Tuning an antibody against the ribonuclease VapC

The target, bacterial VapC: MTLLDTHVILWWQAVDDRLSARARREIERAERILISPVSLWEIVLLVDKGRVRLDRDIFVWTQDFLAGERVELAELTPTAAVAAGLLPGLGFVGDPADAMLYATARERGVPLISKDTRIRSFAAARRDLRAIW

The starting antibody Fv: VH: EVQLQESGPSLVKPSQTLSLTCSVTGDSIIKDGWSWIRKFPGNKLEYMGYIYTRGRIHYHPSLKSRISITRDTSKNQYYLQLNSVTTEDTATYYCARDLYEYWGQGTSVTVSS VL: DIVLTQSPATLSVTPGDSVSLSCRASQSVIGSLHWYQQKSHESPRLLIKYAFIRESGIPSRFSGSGSGTDFTLSINSVETEDFGMYFCQQGFSSTLTFGGGTKLEIK

In silico complex, binder last:
């Protein structure tokens, strides 16, 4: 199983060349692809800011995506939310959504696929999460 | 700026196949969702179906047995085929980008013997 | 299918009047409700997306409200260019549907 960072979801679904070969192989090999509701919220914000354009209505896009083969929701638990709130004090430099994704992947014991070098460096230093790119 | 234009016959005989082309300029059709919508003589709009960036297709359930939507990315065009037409398929046919803001001009199609 | 019922079917007004057009969904569409205008011999034009977000270039006299099942398009001080058909459309379901339309016509 693996959890996807928000931009990885978008690049995977759009068949975007920005998705690395390693990230693509990890997604293809994974028995389950975990998706956080936090990423759905982020996608809507990116659409609202004009940074991302979806190919259909946000609600239809979301329903079709979550109905996809091997796709499973990884909910934000109260424990993960609290843990995410503590990450900045440990040197985490990502935004709040990144912190919640990190805490969720750690709680589930699964790798996080992310291009963000700040997330990958933090994970390597703490050795509590595999951040793949 | 995205522009869409429908083309095809204005008259089709019952039981034949209606074939329409949507030509798109100003954007690559591989990057977005593209739909067909029709307006009947009573001002009733019906959503027929669409094709997504990954080539995935959705058809209105009432049409799924006789509709086909395809695309040719090298020509930046997508197509509607509607089989076994009847006079009830007489309508103005629109192509549209599925994120709500770009429509073609529409093409009037009459199904008549 | 999600049925959208628009009322009234026809609305006759004088320029300068303010009007409200209703769209009711047969089940909740949350906020996936969009409004279009279609003038004679023209293609539909998006006015309002997601119940209340005005599309770029749409005059501020147009506004949308509502959520769930009951939605309203409001036009403050109707102008002569506003006459035509108005449609609501839901995108909550993969089977997208339109309302039957409201004709806004000059009294």
């Amino acid at each position: 199983m693996t959890l996807l960072d928000t931009h990885v979801i978008l690049w995977w679904q759009a068949v975007d060349d920005r998705l690395s070969a390693r990230a693509r192989r990890e997604i293809e090999r994974a028995e389950r692809i975990l998706i956080s509701p936090v990423s759905l919220w982020e996608i809507v914000l990116l659409v609202d800011k004009g940074r991302v354009r979806l190919d259909r209505d946000i609600f239809v896009w979301t329903q079709d995506f979550l109905a996809g083969e091997r796709v499973e929701l990884a909910e934000l638990t109260p424990t993960a939310a609290v843990a995410a709130g503590l990450l900045p004090g440990l040197g985490f430099v990502g935004d709040p959504a990144d912190a919640m994704l990190y805490a969720t992947a750690r709680e589930r014991g699964v790798p996080l696929i992310s291009k963000d070098t700040r997330i990958r460096s933090f994970a390597a230093a703490r050795r509590d999460l595999r951040a793949i790119w | 700026e995205v522009q869409l234009q429908e083309s095809g016959p204005s008259l089709v005989k019952p039981s034949q196949t209606l074939s329409l082309t949507c030509s798109v300029t100003g954007d690559s059709i591989i990057k977005d969702g593209w739909s067909w919508i029709r307006k009947f003589p009573g001002n009733k709009l019906e959503y027929m179906g669409y094709i997504y960036t990954r080539g995935r297709i959705h058809y209105h359930p009432s049409l799924k047995s006789r509709i086909s939507i395809t695309r040719d990315t090298s020509k930046n065009q997508y197509y509607l085929q509607l089989n076994s037409v009847t006079t009830e398929d007489t309508a103005t046919y629109y192509c549209a980008r599925d994120l709500y803001e770009y429509w073609g001009q529409g093409t009037s199609v009459t199904v008549s013997s | 299918d999600i049925v959208l019922t628009q009322s009234p079917a026809t609305l006759s007004v004088t320029p300068g009047d303010s009007v409200s057009l209703s769209c009711r969904a047969s089940q909740s569409v949350i906020g996936s409700l969009h409004w279009y205008q279609q003038k004679s011999h023209e293609s539909p034009r998006l006015l309002i997306k997601y119940a209340f977000i005005r599309e770029s270039g749409i005059p501020s006299r147009f506004s949308g409200s509502g959520s769930g099942t009951d939605f309203t398009l409001s036009i403050n001080s109707v102008e002569t260019e506003d006459f035509g058909m108005y449609f609501c459309q839901q995108g909550f379901s993969s089977t997208l549907t339109f309302g039957g339309g409201t004709k806004l016509e000059i009294k």

The site centers on a VapC loop from Arg53 to Asp57 and the following helix, which carries Ile58, Phe59, Val60, Gln63 and Asp64. Gln13, Ala14 and Val15 lie alongside. Antibody residues are marked HC (heavy chain) or LC (light chain) and numbered sequentially along each chain; unmarked residues belong to VapC.

All structures and binding effects here are computed estimates, untested by experiment. Each step mutates the baseline, the best design so far.

Step 1. What happens on changing HC threonine 53 to isoleucine and LC leucine 96 to tyrosine? The threonine, in CDR-H2, hydrogen-bonds to Asp55 through both side chain and backbone; the leucine, in CDR-L3, has no steady contact.

Prediction: The design ranks higher and becomes the baseline. HC Ile53 keeps the backbone bond and adds packing against Ala14, LC Tyr96 reaches the Asp57 backbone with a hydrogen bond, and HC Arg56 gains a salt bridge to Asp64. These additions probably outweigh the lost hydroxyl.

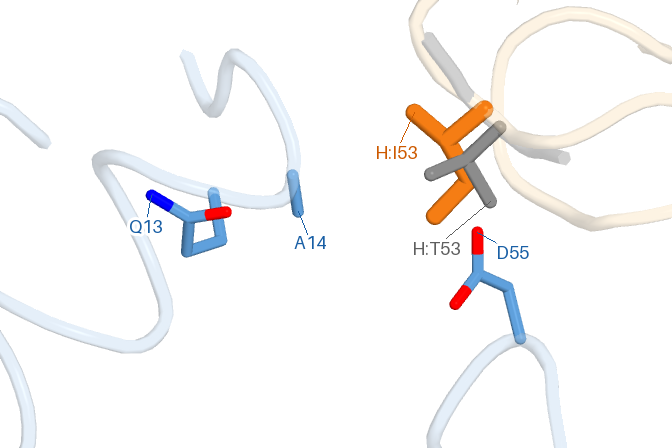
HC threonine 53 to isoleucine near Gln13, Ala14 and Asp55, with the old side chain gray, the new one orange and target residues blue. Here and below, any dashes link polar atoms that lie close in one sampled model; some don't hold up in repeat predictions, and the text doesn't count them.

Step 2. What about LC serine 32 to glycine with LC tyrosine 50 to glutamate? The serine hydrogen-bonds to Asp57 and touches Phe59. The tyrosine lies across Asp57, Ile58 and Phe59, bonding to the Ile58 backbone.

Prediction: This ranks far lower, with no reliable pose. Removing a hydroxyl and a ring while placing negative charge near Asp57 is a plausible cause.

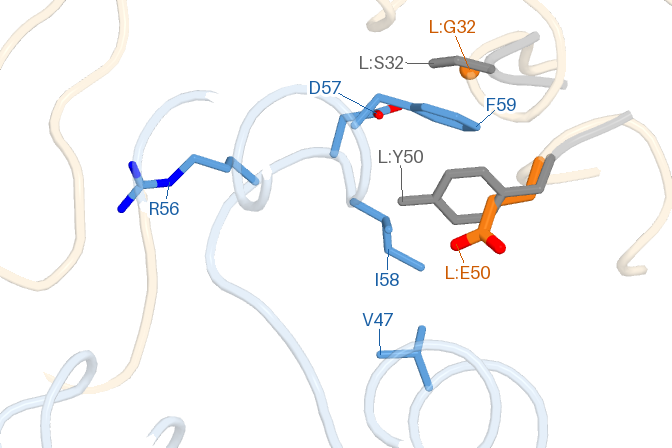
LC tyrosine 50 to glutamate and LC serine 32 to glycine, overlaid on the baseline pose near Asp57, Ile58 and Phe59.

Step 3. How do HC aspartate 98 to serine and LC isoleucine 30 to valine fare? The aspartate, in CDR-H3, sits against Asp55, and the isoleucine, in CDR-L1, against Phe59.

Prediction: The pair ranks higher and is kept. Both contacts persist, while HC Asp32 now packs against Arg53 and HC Tyr50 against Arg56. Serine may relieve repulsion between two carboxylates, though valine could also contribute.

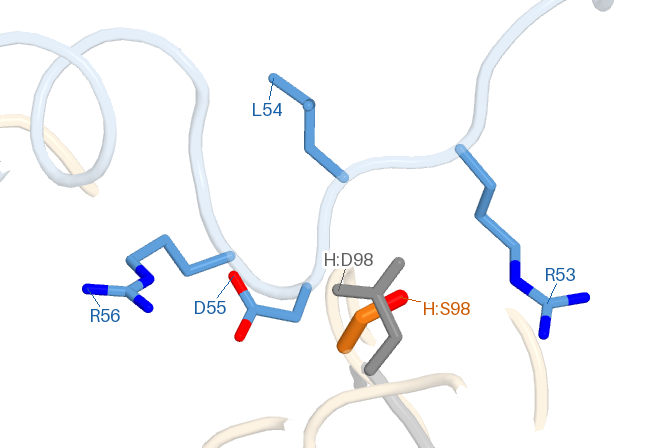
HC aspartate 98 to serine beside the loop from Arg53 to Arg56.

Step 4. What follows from LC serine 32 to threonine and LC serine 93 to isoleucine? The first contacts Asp57 and Phe59; the second only grazes Val60.

Prediction: The variant ranks far lower, and its placement is uncertain. Threonine retains a hydroxyl, so crowding by either branched side chain is one possible explanation.

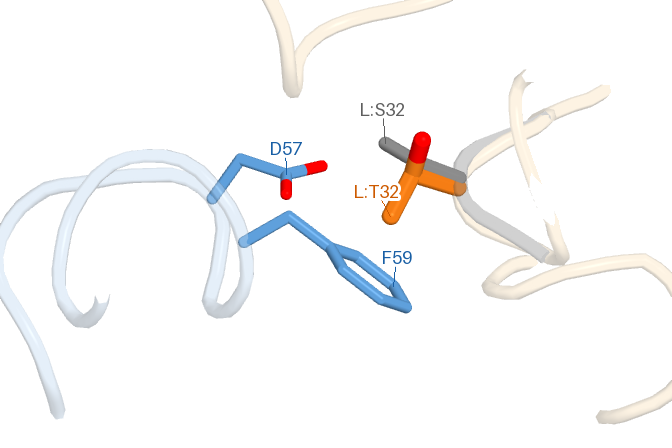
LC serine 32 to threonine, overlaid on the baseline pose near Asp57 and Phe59.

Step 5. What do HC aspartate 32 to lysine and HC isoleucine 53 to glutamine do? The aspartate, in CDR-H1, forms a salt bridge with Arg53, and the isoleucine holds Asp55.

Prediction: They rank lower. HC Lys32 merely brushes Asp55, and HC Gln53 bonds to the Gln13 backbone instead of Asp55. The pose shifts, with Arg53 trading HC partners for LC Glu55. Reversing the charge probably disrupts its original seat.

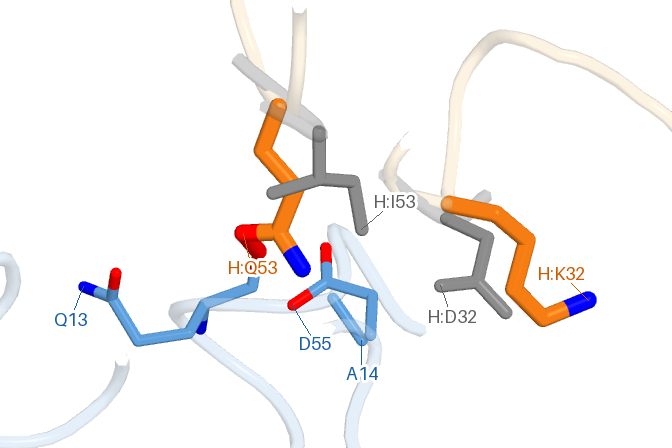
HC isoleucine 53 to glutamine and HC aspartate 32 to lysine near Gln13, Ala14 and Asp55, with the earlier binder overlaid on the new pose.

Step 6. How about HC glycine 33 to methionine, HC serine 98 to aspartate and LC glycine 91 to glutamine? The serine rests on Asp55. The HC glycine skims Asp55, and the LC glycine skims Asp57, Phe59 and Val60.

Prediction: The result ranks far lower, without a dependable pose. The glycine positions may lack room for side chains, and the acid returns beside Asp55.

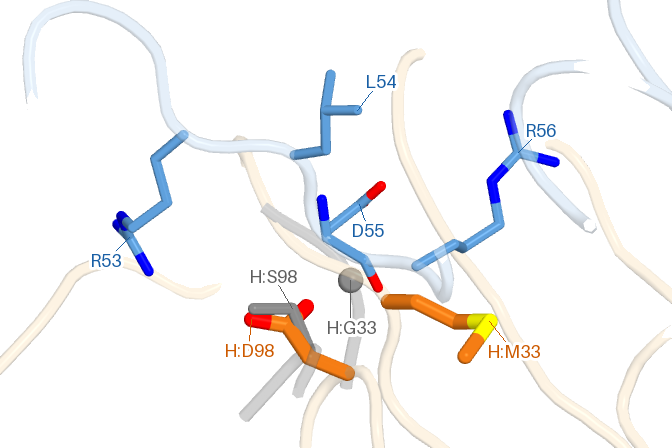
HC serine 98 to aspartate and HC glycine 33 to methionine beside Arg53 through Arg56.

Step 7. What comes of HC arginine 54 to glutamine, HC leucine 99 to asparagine and LC phenylalanine 92 to tyrosine? The old residues touch Val15, Arg56 and Phe59, respectively, and the phenylalanine's backbone bonds to Gln63.

Prediction: This trio ranks higher and carries forward. HC Gln54 keeps Val15 and adds a hydrogen bond to the Gln13 backbone, a possible source of the gain. HC Asn99 touches the loop lightly, and LC Tyr92 preserves the earlier contacts.

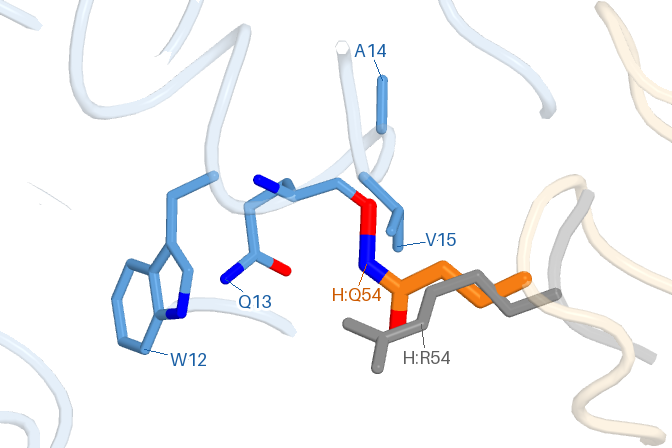
HC arginine 54 to glutamine near Gln13, Ala14 and Val15.

Step 8. What if we change HC aspartate 32 to glutamate and HC glycine 33 to tyrosine? The aspartate pairs with Arg53, while the glycine lies at the edge of Asp55.

Prediction: The design ranks far lower and finds no convincing pose. Charge is conserved, so suspicion falls on bulk replacing the glycine, as in step 6, although the longer acid may matter too.

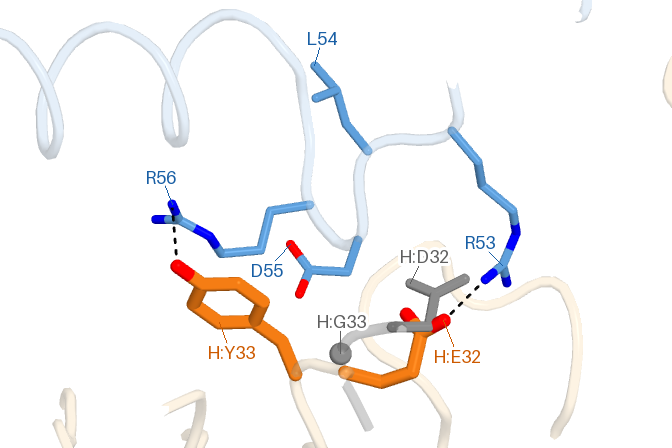
HC aspartate 32 to glutamate and HC glycine 33 to tyrosine beside Arg53 through Arg56.

Step 9. Where do HC glutamine 54 to glycine, HC tyrosine 100 to phenylalanine and LC glycine 31 to leucine lead? The glutamine contacts Gln13 and Val15, the tyrosine has no regular partner, and the glycine grazes Phe59.

Prediction: The rank is about the same, so the baseline stays. HC Gly54 loses both contacts and HC Phe100 makes none, but LC Leu31 packs against Phe59 and HC Asn99 bonds to the Asp57 backbone. Gains and losses may cancel.

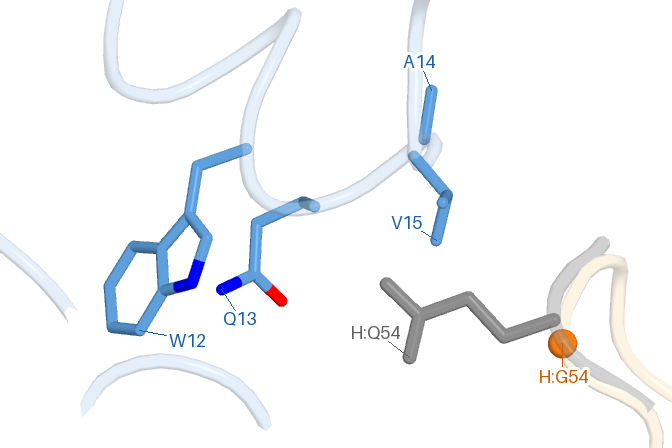
HC glutamine 54 to glycine near Gln13, Ala14 and Val15.

Step 10. What about HC arginine 56 to tyrosine with HC serine 98 to phenylalanine? The arginine forms a salt bridge with Asp64 despite lying near the target's own Arg56; the serine touches Asp55.

Prediction: These rank far lower. HC Tyr56 makes no lasting contact, while HC Phe98 spreads from Leu54 to Asp57 and HC Tyr52 loses Asp55. Extra packing apparently cannot offset a lost salt bridge or a large ring pressed against this charged loop.

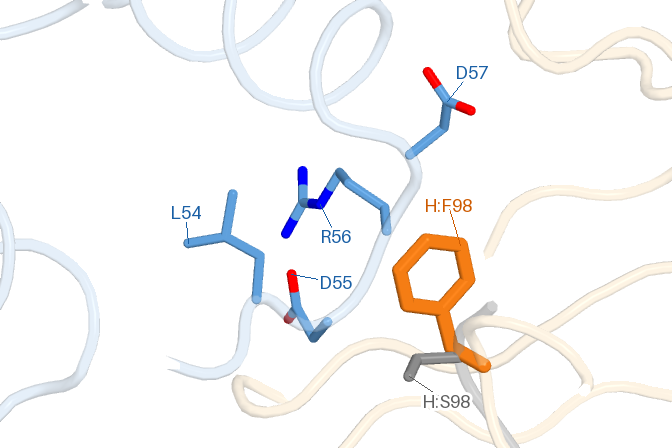
HC serine 98 to phenylalanine beside Leu54 through Asp57.

Step 11. How do HC isoleucine 53 to arginine, HC arginine 97 to aspartate and HC serine 98 to histidine compare? The isoleucine and serine touch Asp55, and the arginine packs against Arg53 despite their like charges.

Prediction: Together they rank lower. HC Arg53 and HC His98 bond to the loop's backbone, but HC Asp97 finds no partner and HC Asp32 loses its salt bridge to Arg53. That loss may outweigh the new bonds.

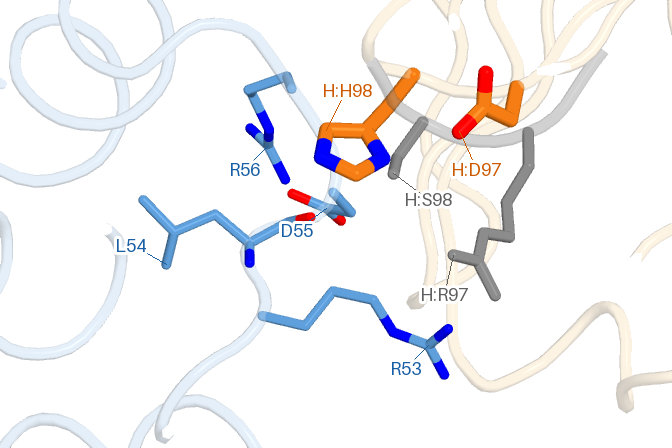
HC serine 98 to histidine and HC arginine 97 to aspartate beside Arg53 through Arg56.

Step 12. What happens with HC tyrosine 52 to valine and HC tyrosine 100 to phenylalanine? The first packs against Asp55 and Arg56; the second has no steady contact.

Prediction: The variant ranks higher and replaces the baseline. HC Val52 keeps both contacts, and HC Phe100 stays clear of the target. HC Tyr50 loses a bond to the Asp55 backbone, but HC Asn99 gains one to the Asp57 backbone, HC Arg56 packs against Asp64 and LC Ser94 meets Val60. The smaller valine may let the surfaces settle together.

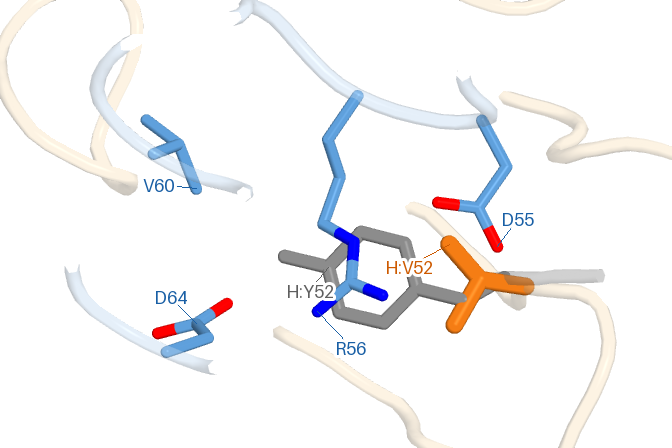
HC tyrosine 52 to valine near Asp55, Arg56, Val60 and Asp64.

Step 13. What is the effect of HC asparagine 99 to glutamine and LC tyrosine 50 to histidine? The asparagine bonds to the backbones of Leu54 and Asp57, and the tyrosine covers Asp57 through Phe59.

Prediction: The pair ranks lower. HC Gln99 still bonds to the loop, at Leu54 and Arg56, whereas LC His50 only brushes Asp57 and Ile58. The tyrosine's lost packing and hydrogen bond seem the likelier cause.

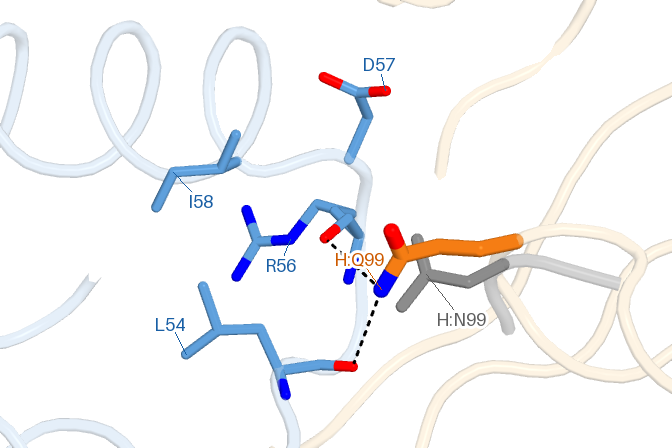
HC asparagine 99 to glutamine near Leu54, Arg56, Asp57 and Ile58.

Step 14. How do HC glutamate 101 to aspartate and LC glycine 31 to leucine fare? The glutamate makes slight contact with Arg53, as does the glycine with Phe59.

Prediction: This ranks higher and is adopted. HC Asp101 forms a salt bridge with Arg53 as HC Asp27 gives one up, and HC Ser98 gains hydrogen bonds to Arg53 and Asp55. LC Leu31 only grazes Phe59, so the shorter acid may be the main contributor.

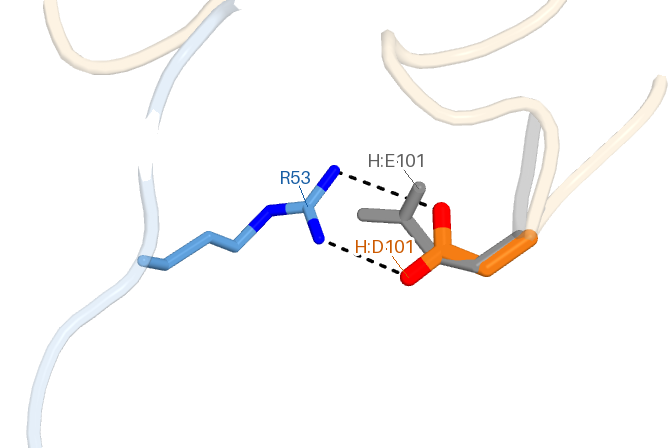
HC glutamate 101 to aspartate beside Arg53.

Step 15. What about LC tyrosine 50 to histidine with LC serine 94 to valine? The tyrosine spans Asp57 through Phe59, and the serine touches Val60.

Prediction: The design ranks lower. LC Val94 keeps Val60, but LC His50 retains only packing against Ile58. As in step 13, the smaller ring appears unable to match tyrosine's reach.

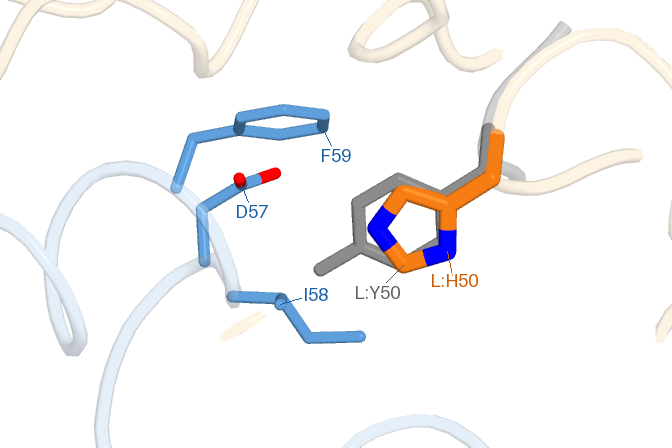
LC tyrosine 50 to histidine near Asp57, Ile58 and Phe59.

Step 16. What results from HC tyrosine 50 to tryptophan, HC serine 98 to methionine and LC glycine 91 to tryptophan? The tyrosine packs against Arg56, the serine bonds to Arg53 and Asp55, and the glycine skims Asp57, Phe59 and Val60.

Prediction: The combination ranks far lower. All three new residues pack against the loop, but the serine's hydrogen bonds vanish, as do those of HC Asn99, and HC Gln54 leaves Val15. Added bulk probably pushes the polar partners apart.

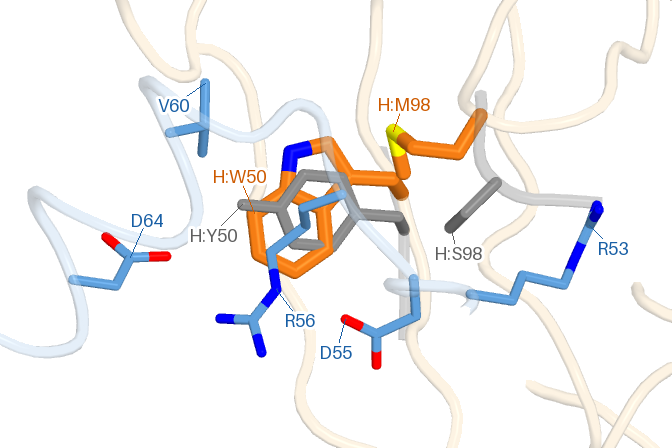
HC serine 98 to methionine and HC tyrosine 50 to tryptophan near Arg53, Asp55, Arg56, Val60 and Asp64.

The best design comes from step 14 and includes the mutations of steps 1, 3, 7 and 12. It ranks far higher than the start, with a confidently predicted interface.

Its sequence: VH: EVQLQESGPSLVKPSQTLSLTCSVTGDSIIKDGWSWIRKFPGNKLEYMGYIVIQGRIHYHPSLKSRISITRDTSKNQYYLQLNSVTTEDTATYYCARSNFDYWGQGTSVTVSS VL: DIVLTQSPATLSVTPGDSVSLSCRASQSVVLSLHWYQQKSHESPRLLIKYAFIRESGIPSRFSGSGSGTDFTLSINSVETEDFGMYFCQQGYSSTYTFGGGTKLEIK

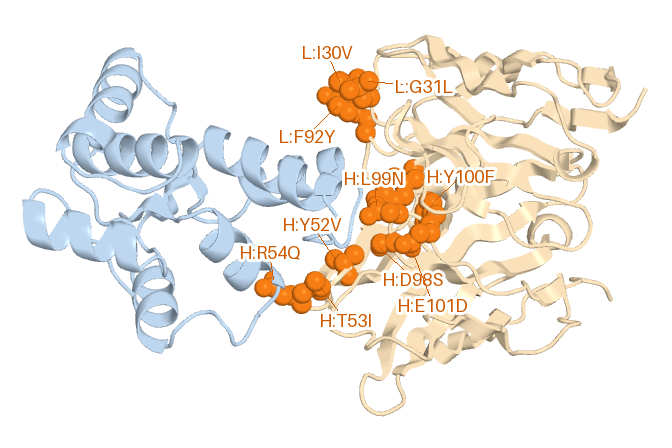
The final complex, with VapC pale blue, the antibody pale orange and side chains that differ from the start as orange spheres.

What does VapC want from a binder? Because mutations came in groups, individual preferences remain inferences. The predictions favor short acids, HC Asp32 and HC Asp101, around Arg53, and compact polar residues, HC Ser98 and HC Asn99, bonding to the loop's backbone. Aliphatic HC Val52 and HC Ile53 pack against Asp55, with HC Gln54 reaching Gln13 and Val15.

They also favor hydrogen-bonding partners for Asp57, supplied by LC Ser32, LC His34 and LC Tyr96. Phe59 suits nonpolar and aromatic cover from LC Val30, LC Tyr92 and especially LC Tyr50, which also bonds to the Ile58 backbone.

The predictions argue against replacing LC Tyr50 or LC Ser32, enlarging HC Gly33 or LC Gly91, reversing the charge of HC Asp32, and putting an acidic or bulky side chain at HC position 98.